Q: One arginine stands out on this target, with a binder glutamate, a phenylalanine and a stretch of backbone gathered around it. What are the molecules?

A: The target is UPF0102 protein OZSIB_0600, from Bacteria candidate phyla, and its partner is a 65-residue helical minibinder. All structures and binding effects here are model predictions, and experiments might disagree.

Q: These are the sequences.

Target: MTKTRQSLGRRGEELAAALLEGKGMVILGRNVRTRYGELDLVARDGDTVVFVEVRSRTQTAHGDPLETVSRAKQGRVTRMARWYLAAHHLPADTYCRFDVVGVVFAPGCPPQVTHVVNAFWA

Starting binder: MEERPLTKKDREEFEEFFQAVLEKLEKNGGSEEMFEKAIKLIREFFRALRRGEPVDKEEYLSQLQ

Computed backbone of the complex, before any changes:
């Protein structure tokens, strides 16, 4: 894996975190490792714990980078959310939400940052 | 210095600044140095809003030359 691809992901996560904070959310964790995988960002929006997937890419063709997440991914994220609540001593019935932030970098264009609320469990 | 939650007006002002910073990154080609400076300025702007301090968006943006 090249440093350029790692930098792209880091840039995307920095922009995503800044956007979410500006919307009044509190960042609780970044790159949170669980036994079921990694959570890109974990935030709180009022009483809701929000699990955020950050998708960073360069624009190479037409397409919507914010399409819904596959069922397999949804299942894994659900297990990670339950692990997170238990690990942080939060009630199992804590209201949770999954959001996606898409970040598109293109030469000669401003980065495009889009936040999709409730992208998984809609 | 005491920090406070952002008001609705603060959130709107932050979003305008955030988008303006993104525009400046395009103009400068998005070098690693410029990106890091942009993130630093966004954080400074955010903290100034959190402290209830007056902010001048154009003064912040001018630093992204």
């Amino acid at each position: 894996m090249t440093k350029t691809r790692q930098s792209l992901g880091r840039r995307g996560e920095e922009l995503a975190a800044a956007l979410l904070e500006g919307k009044g959310m509190v960042i609780l964790g970044r790159n949170v490792r669980t036994r079921y995988g990694e959570l890109d960002l974990v935030a709180r929006d009022g009483d809701t714990v929000v699990f955020v997937e950050v998708r960073s890419r360069t624009q190479t063709a037409h397409g919507d980078p914010l399409e819904t997440v596959s069922r397999a991914k949804q299942g894994r994220v659900t297990r990670m959310a339950r692990w997170y609540l238990a690990a942080h001593h939060l009630p199992a019935d804590t209201y949770c939400r999954f959001d996606v932030v898409g970040v598109v970098f293109a030469p000669g264009c401003p980065p495009q940052v889009t936040h999709v609320v409730n992208a998984f469990w809609a | 210095m005491e920090e406070r939650p952002l008001t609705k007006k603060d959130r709107e002002e932050f979003e305008e600044f955030f988008q303006a910073v993104l525009e400046k990154l395009e103009k400068n080609g998005g070098s690693e140095e410029m990106f890091e400076k942009a993130i630093k300025l966004i954080r400074e702007f955010f903290r100034a809003l959190r402290r209830g301090e007056p902010v001048d968006k154009e003064e912040y943006l001018s630093q992204l030359q």

How do they meet?

A: That arginine is the target's Arg11, on a helix with Arg10, Glu14, Leu15 and Ala18. The binder's first helix covers the later part of this helix and a loop holding Pro110 and Pro111, while its second faces the charged residues. Each round makes substitutions in the parent sequence, the best binder so far.

Q: Round 1 makes F14W and I39N. Phe14, in the first helix, rests on the target's Ala18 and Gly22; Ile39, in the second, lies against target Glu14. What happens?

A: Predicted affinity is much lower. Trp14 additionally reaches target Leu19 and Asn39 hydrogen-bonds to Glu14, but binder Arg43 loses its salt bridge to Glu14, and binder Glu36 ends up near that like charge. The new contacts may not repay the disturbed electrostatics, though neither substitution can be blamed alone.

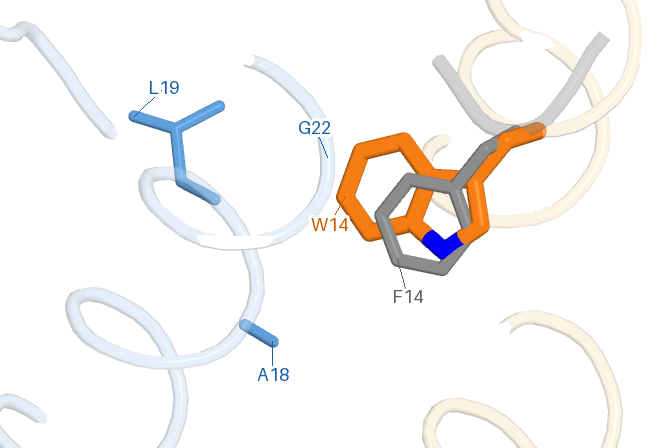
F14W beside target Ala18, Leu19 and Gly22, with the old side chain gray, the new one orange and target residues blue. Dashes in these pictures mark polar contacts in a single prediction; the text goes by what most predictions agree on, which may be fewer bonds.

Q: Round 2 combines S31Y and F35D. Ser31, in the loop between the helices, hydrogen-bonds through its backbone to target Arg11. Phe35, in the second helix, nestles against target Arg11, Glu14 and Leu15.

A: The pair is expected to hurt badly, and the binder has no reliable placement. Aspartate puts a charge where a ring covered Leu15, next to acidic Glu14. That is a plausible cause, although Tyr31 may contribute.

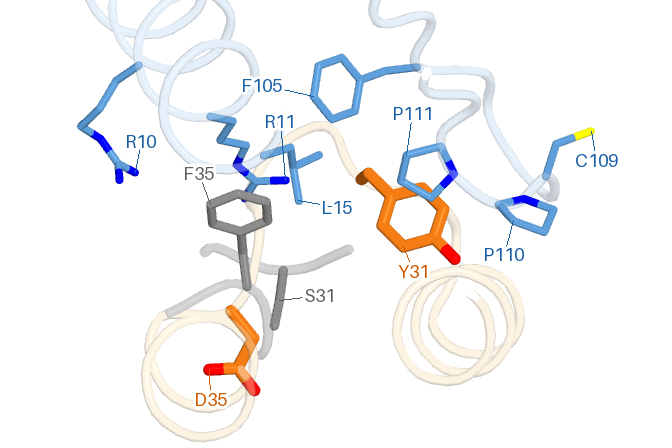
S31Y and F35D, overlaid on the parent's pose, near target Arg10, Arg11, Leu15 and Phe105.

Q: What about E32L with R43K in round 3? Both are in the second helix, where Glu32 forms salt bridges with target Arg10 and Arg11, and Arg43 pairs with target Glu14 while sitting near the like-charged Arg30.

A: They are predicted to weaken binding greatly, leaving the pose uncertain. Lysine keeps its predecessor's charge, whereas leucine cannot pair with arginines, so position 32 is the likelier culprit.

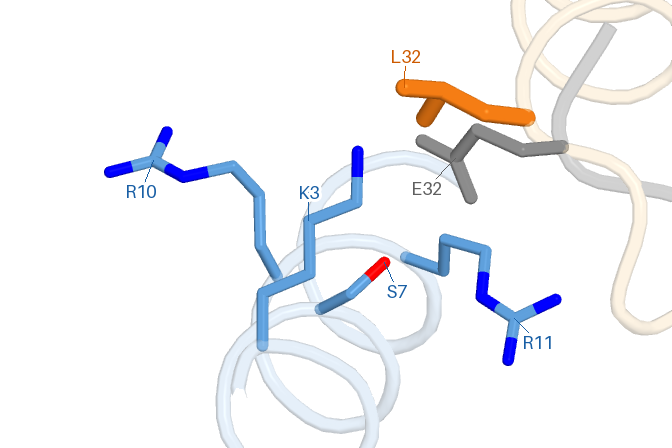
E32L with target Ser7, Arg10 and Arg11.

Q: Round 4 changes only that arginine-paired glutamate, with E32I.

A: This is far inferior by the score, and no dependable arrangement emerges. A single substitution is enough, probably because a hydrophobic side chain offers nothing to this polar, positively charged patch. Isoleucine's branching also suits a helix less well.

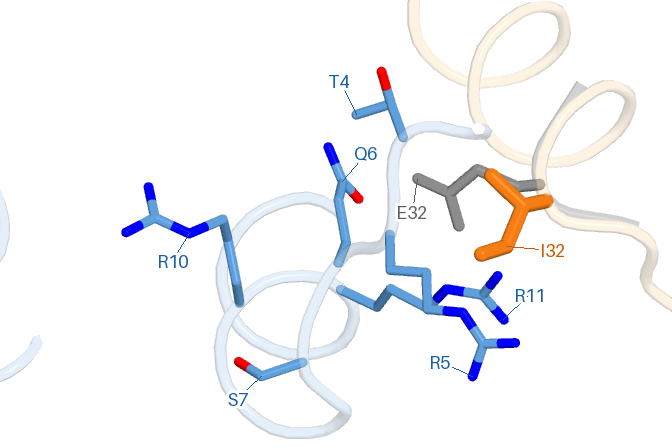
E32I near target Gln6, Ser7, Arg10 and Arg11.

Q: In round 5, F35Y adds a hydroxyl to the ring lying on target Arg11, Glu14 and Leu15. How does it fare?

A: It is predicted to be very harmful. Tyr35 keeps Arg11 and finds target Phe105, but leaves Glu14 and Leu15. Binder Leu6 gains a contact with target Gly22, while the Arg43 salt bridge and Ser31 backbone bond disappear. The site seems to accommodate a plain nonpolar ring better than one with a polar tip.

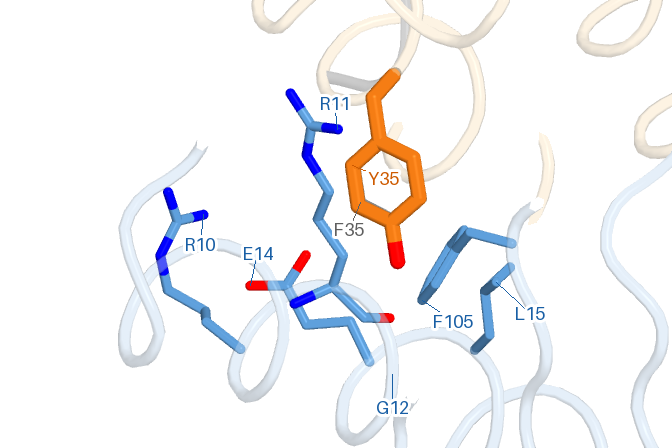
F35Y among target Arg11, Glu14, Leu15 and Phe105.

Q: Round 6 pairs F14L with E26V in the first helix. Phe14 covers target Ala18 and Gly22, and Glu26 just grazes target Cys109 and Pro110.

A: Predicted affinity is lower. Leu14 touches only Gly22, and Val26 merely brushes Cys109. Binder Ile39 picks up target Leu15, and Arg43 a salt bridge to target Glu21, without making up the difference. Reduced coverage of Ala18 may matter, but the two effects cannot be separated.

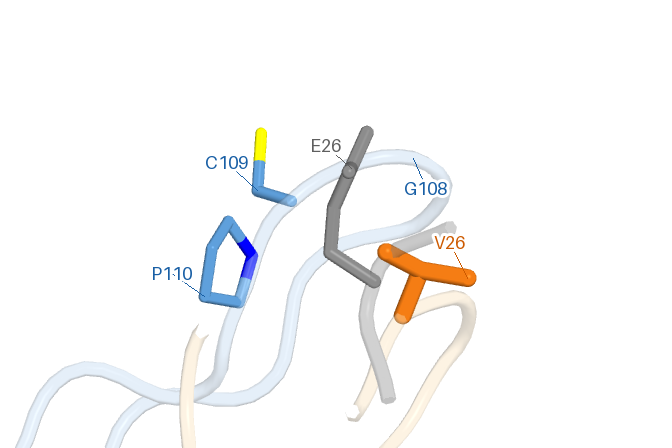
E26V beside target Gly108, Cys109 and Pro110.

Q: Round 7 again replaces the ring over Ala18 and Gly22 through F14L, now with E36P. Glu36, in the second helix, forms a salt bridge with target Arg10.

A: This combination is expected to hurt severely, and the complex cannot be modelled with confidence. Proline lacks the backbone hydrogen that a helix needs, so it may distort the second helix on top of any cost from Leu14.

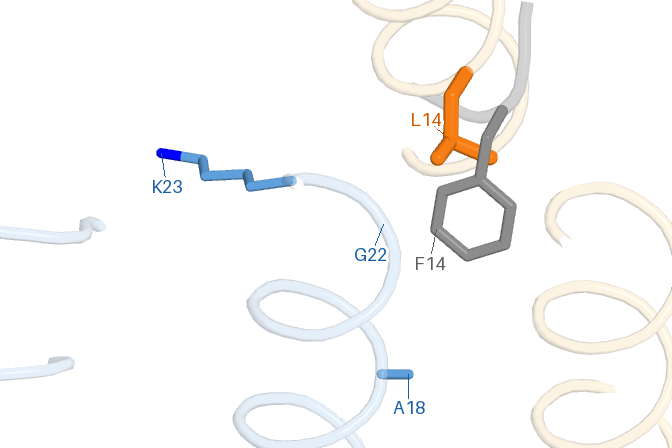
F14L near target Ala18, Gly22 and Lys23.

Q: Round 8 is F35E alone, at the ring contacting target Arg11, Glu14 and Leu15.

A: Binding is predicted to weaken sharply, with no trustworthy pose. Glutamate might seem a partner for Arg11, but it would also face Glu14 and bring charge against Leu15. With aspartate and tyrosine, this suggests that the position needs nonpolar packing.

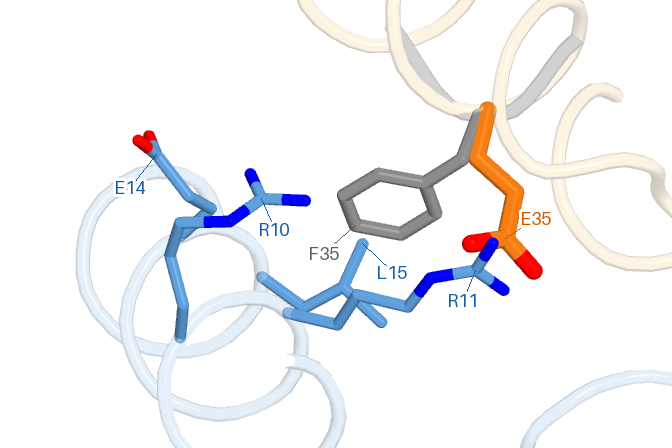
F35E, overlaid on the parent's pose, with target Arg10, Arg11, Glu14 and Leu15.

Q: Round 9 makes R11K. The binder's own Arg11, in its first helix, leans on target Lys23.

A: It is predicted to be helpful, and the R11K variant becomes the parent sequence. Lys11 still touches Lys23, and binder Leu6 now meets target Gly22. A slimmer side chain may let this end settle closer, but the Leu6 contact also appears with F35Y, so the contacts do not fully explain the gain.

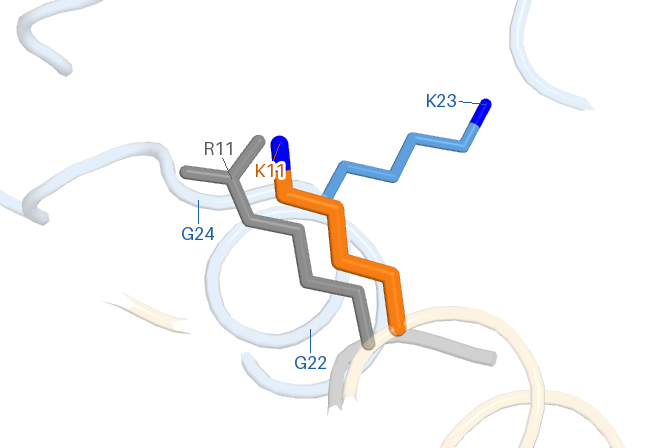
R11K beside target Gly22, Lys23 and Gly24.

Q: Round 10 brings E32I and R43Y. In the starting pose, Glu32 pairs with target Arg10 and Arg11, and Arg43 with target Glu14.

A: The variant is far inferior to the new parent by the score, and its position on the target is unresolved. E32I alone is already very costly in the earlier background, so this says little about Tyr43, beyond its offering no rescue.

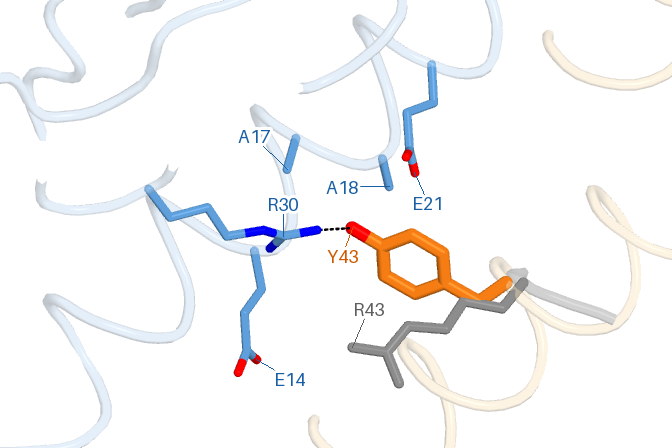
R43Y near target Glu14, Ala18, Glu21 and Arg30.

Q: Round 11 joins L25I to I39N. Leu25, in the first helix, sits against target Pro111, and Ile39 against target Glu14.

A: Predicted affinity is far lower, with no convincing docked structure. Both variants carrying Asn39 do poorly, hinting that a small polar group is a weak replacement for isoleucine's packing. Each carries another substitution, however, so that remains tentative.

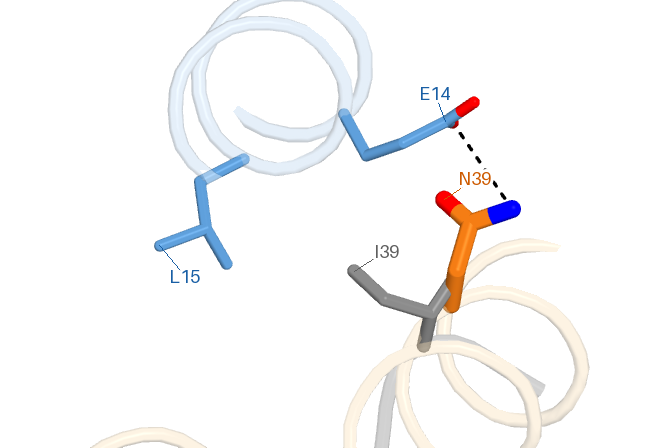
I39N beside target Glu14 and Leu15.

Q: Round 12 shortens first-helix side chains with L22A and E26D. Leu22 spans target Leu15 and Pro111; in this parent, Glu26 lies along target Gly108, Cys109 and Pro110.

A: Together they are predicted to be very harmful. Ala22 loses Leu15 and only skims the prolines, Asp26 retains just Cys109, and binder Lys11 parts from target Lys23. The shorter side chains probably leave the space between the target's helix and loop underfilled.

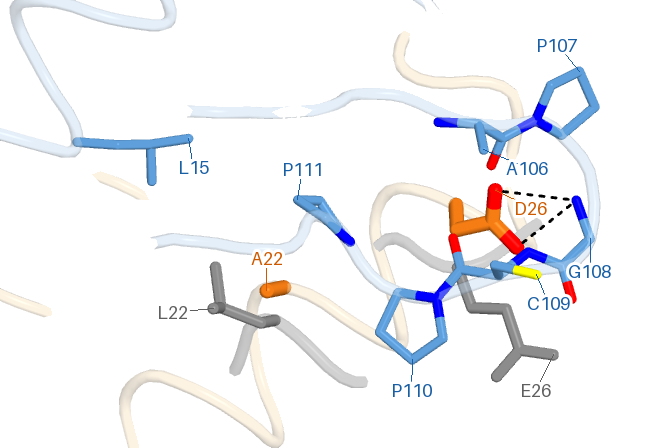
L22A and E26D with target Leu15, Cys109, Pro110 and Pro111.

Q: Round 13 introduces L25Y and F46Y. Leu25 touches target Pro111, and Phe46, in the second helix, touches target Glu21 and Gly22.

A: This pair is predicted to strengthen binding, and both tyrosines join Lys11 in the parent sequence. Tyr25 keeps Pro111 and hydrogen-bonds to target Arg11, Tyr46 stays on Glu21, and binder Glu26 gains a hydrogen bond to the backbone of target Gly108. Target Arg11 gives up its Glu32 salt bridge and its bond to the binder's Gly30 backbone. A ring against proline with a hydroxyl reaching arginine is an attractive explanation, but Tyr46 may share the credit.

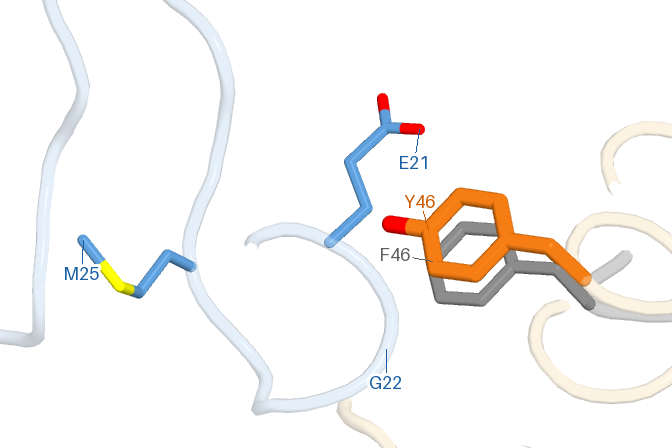
F46Y near target Glu21, Gly22 and Met25.

Q: Round 14 is E36D, shortening the glutamate that pairs with target Arg10.

A: It is predicted to be harmless, with no real gain, so the parent stays. Asp36 makes no lasting contact with the target. The salt bridge seems dispensable, perhaps because water competes well for exposed charges.

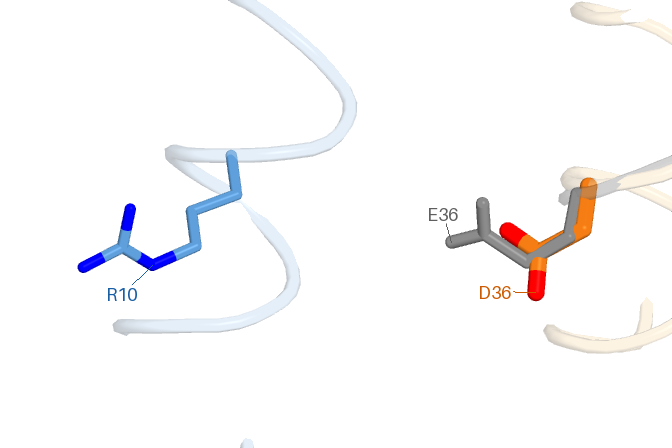
E36D with target Arg10.

Q: Round 15 tries Y25H and E32S. Tyr25 links target Pro111 and Arg11, while Glu32 now hydrogen-bonds to target Ser7.

A: The result is inferior by the score. His25 holds no persistent contact, and Ser32 only brushes Arg11. Binder Phe35 loses target Glu14, although Ile39 gains Leu15. Both replacements may simply be too short to reach their former partners.

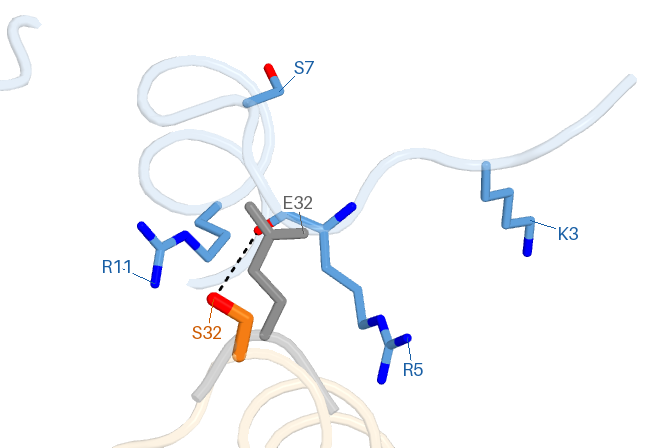
E32S near target Ser7 and Arg11.

Q: Round 16 makes F18Y and E36L. Phe18, in the first helix, rests on target Leu15, Leu19 and Val113, and Glu36 pairs with target Arg10.

A: Predicted affinity is about the same, and neither is carried forward. Tyr18 lies against Ala18, Leu19 and Val113 and hydrogen-bonds to the Leu15 backbone, which may offset the cost of burying its hydroxyl. Leu36 has no stable partner, again suggesting that the Arg10 bridge matters little.

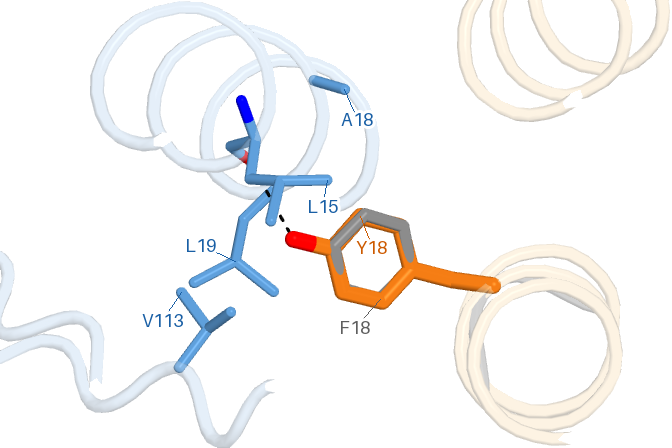
F18Y among target Leu15, Ala18, Leu19 and Val113.

Q: Which design is best overall?

A: The round 13 design, carrying R11K, L25Y and F46Y. It is far superior to the start by the score, and its interface is modelled with confidence.

Final binder: MEERPLTKKDKEEFEEFFQAVLEKYEKNGGSEEMFEKAIKLIREFYRALRRGEPVDKEEYLSQLQ

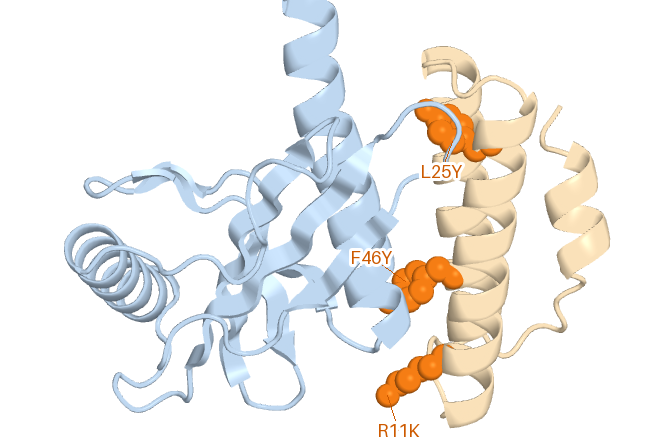
The final complex, with the target pale blue, the binder pale orange and the side chains that differ from the start as orange spheres.

Q: So what does this target want from a binder?

A: The predictions favor a nonpolar core: Phe35 against target Arg11, Glu14 and Leu15, an aromatic ring at 18 over Leu19 and Val113, and, on evidence from paired substitutions, Phe14, Leu22 and Ile39. Around it they favor Lys11, the Tyr25 and Tyr46 pair, and long polar side chains, with Glu26 at the target's loop, Glu32 near Ser7 and the arginines, and Arg43 facing Glu14. Position 36 tolerates aspartate or leucine.

They argue against charge or a hydroxyl at 35 and hydrophobic residues at 32, and less directly against shrinking the side chains along the proline-bearing loop or putting proline in the second helix.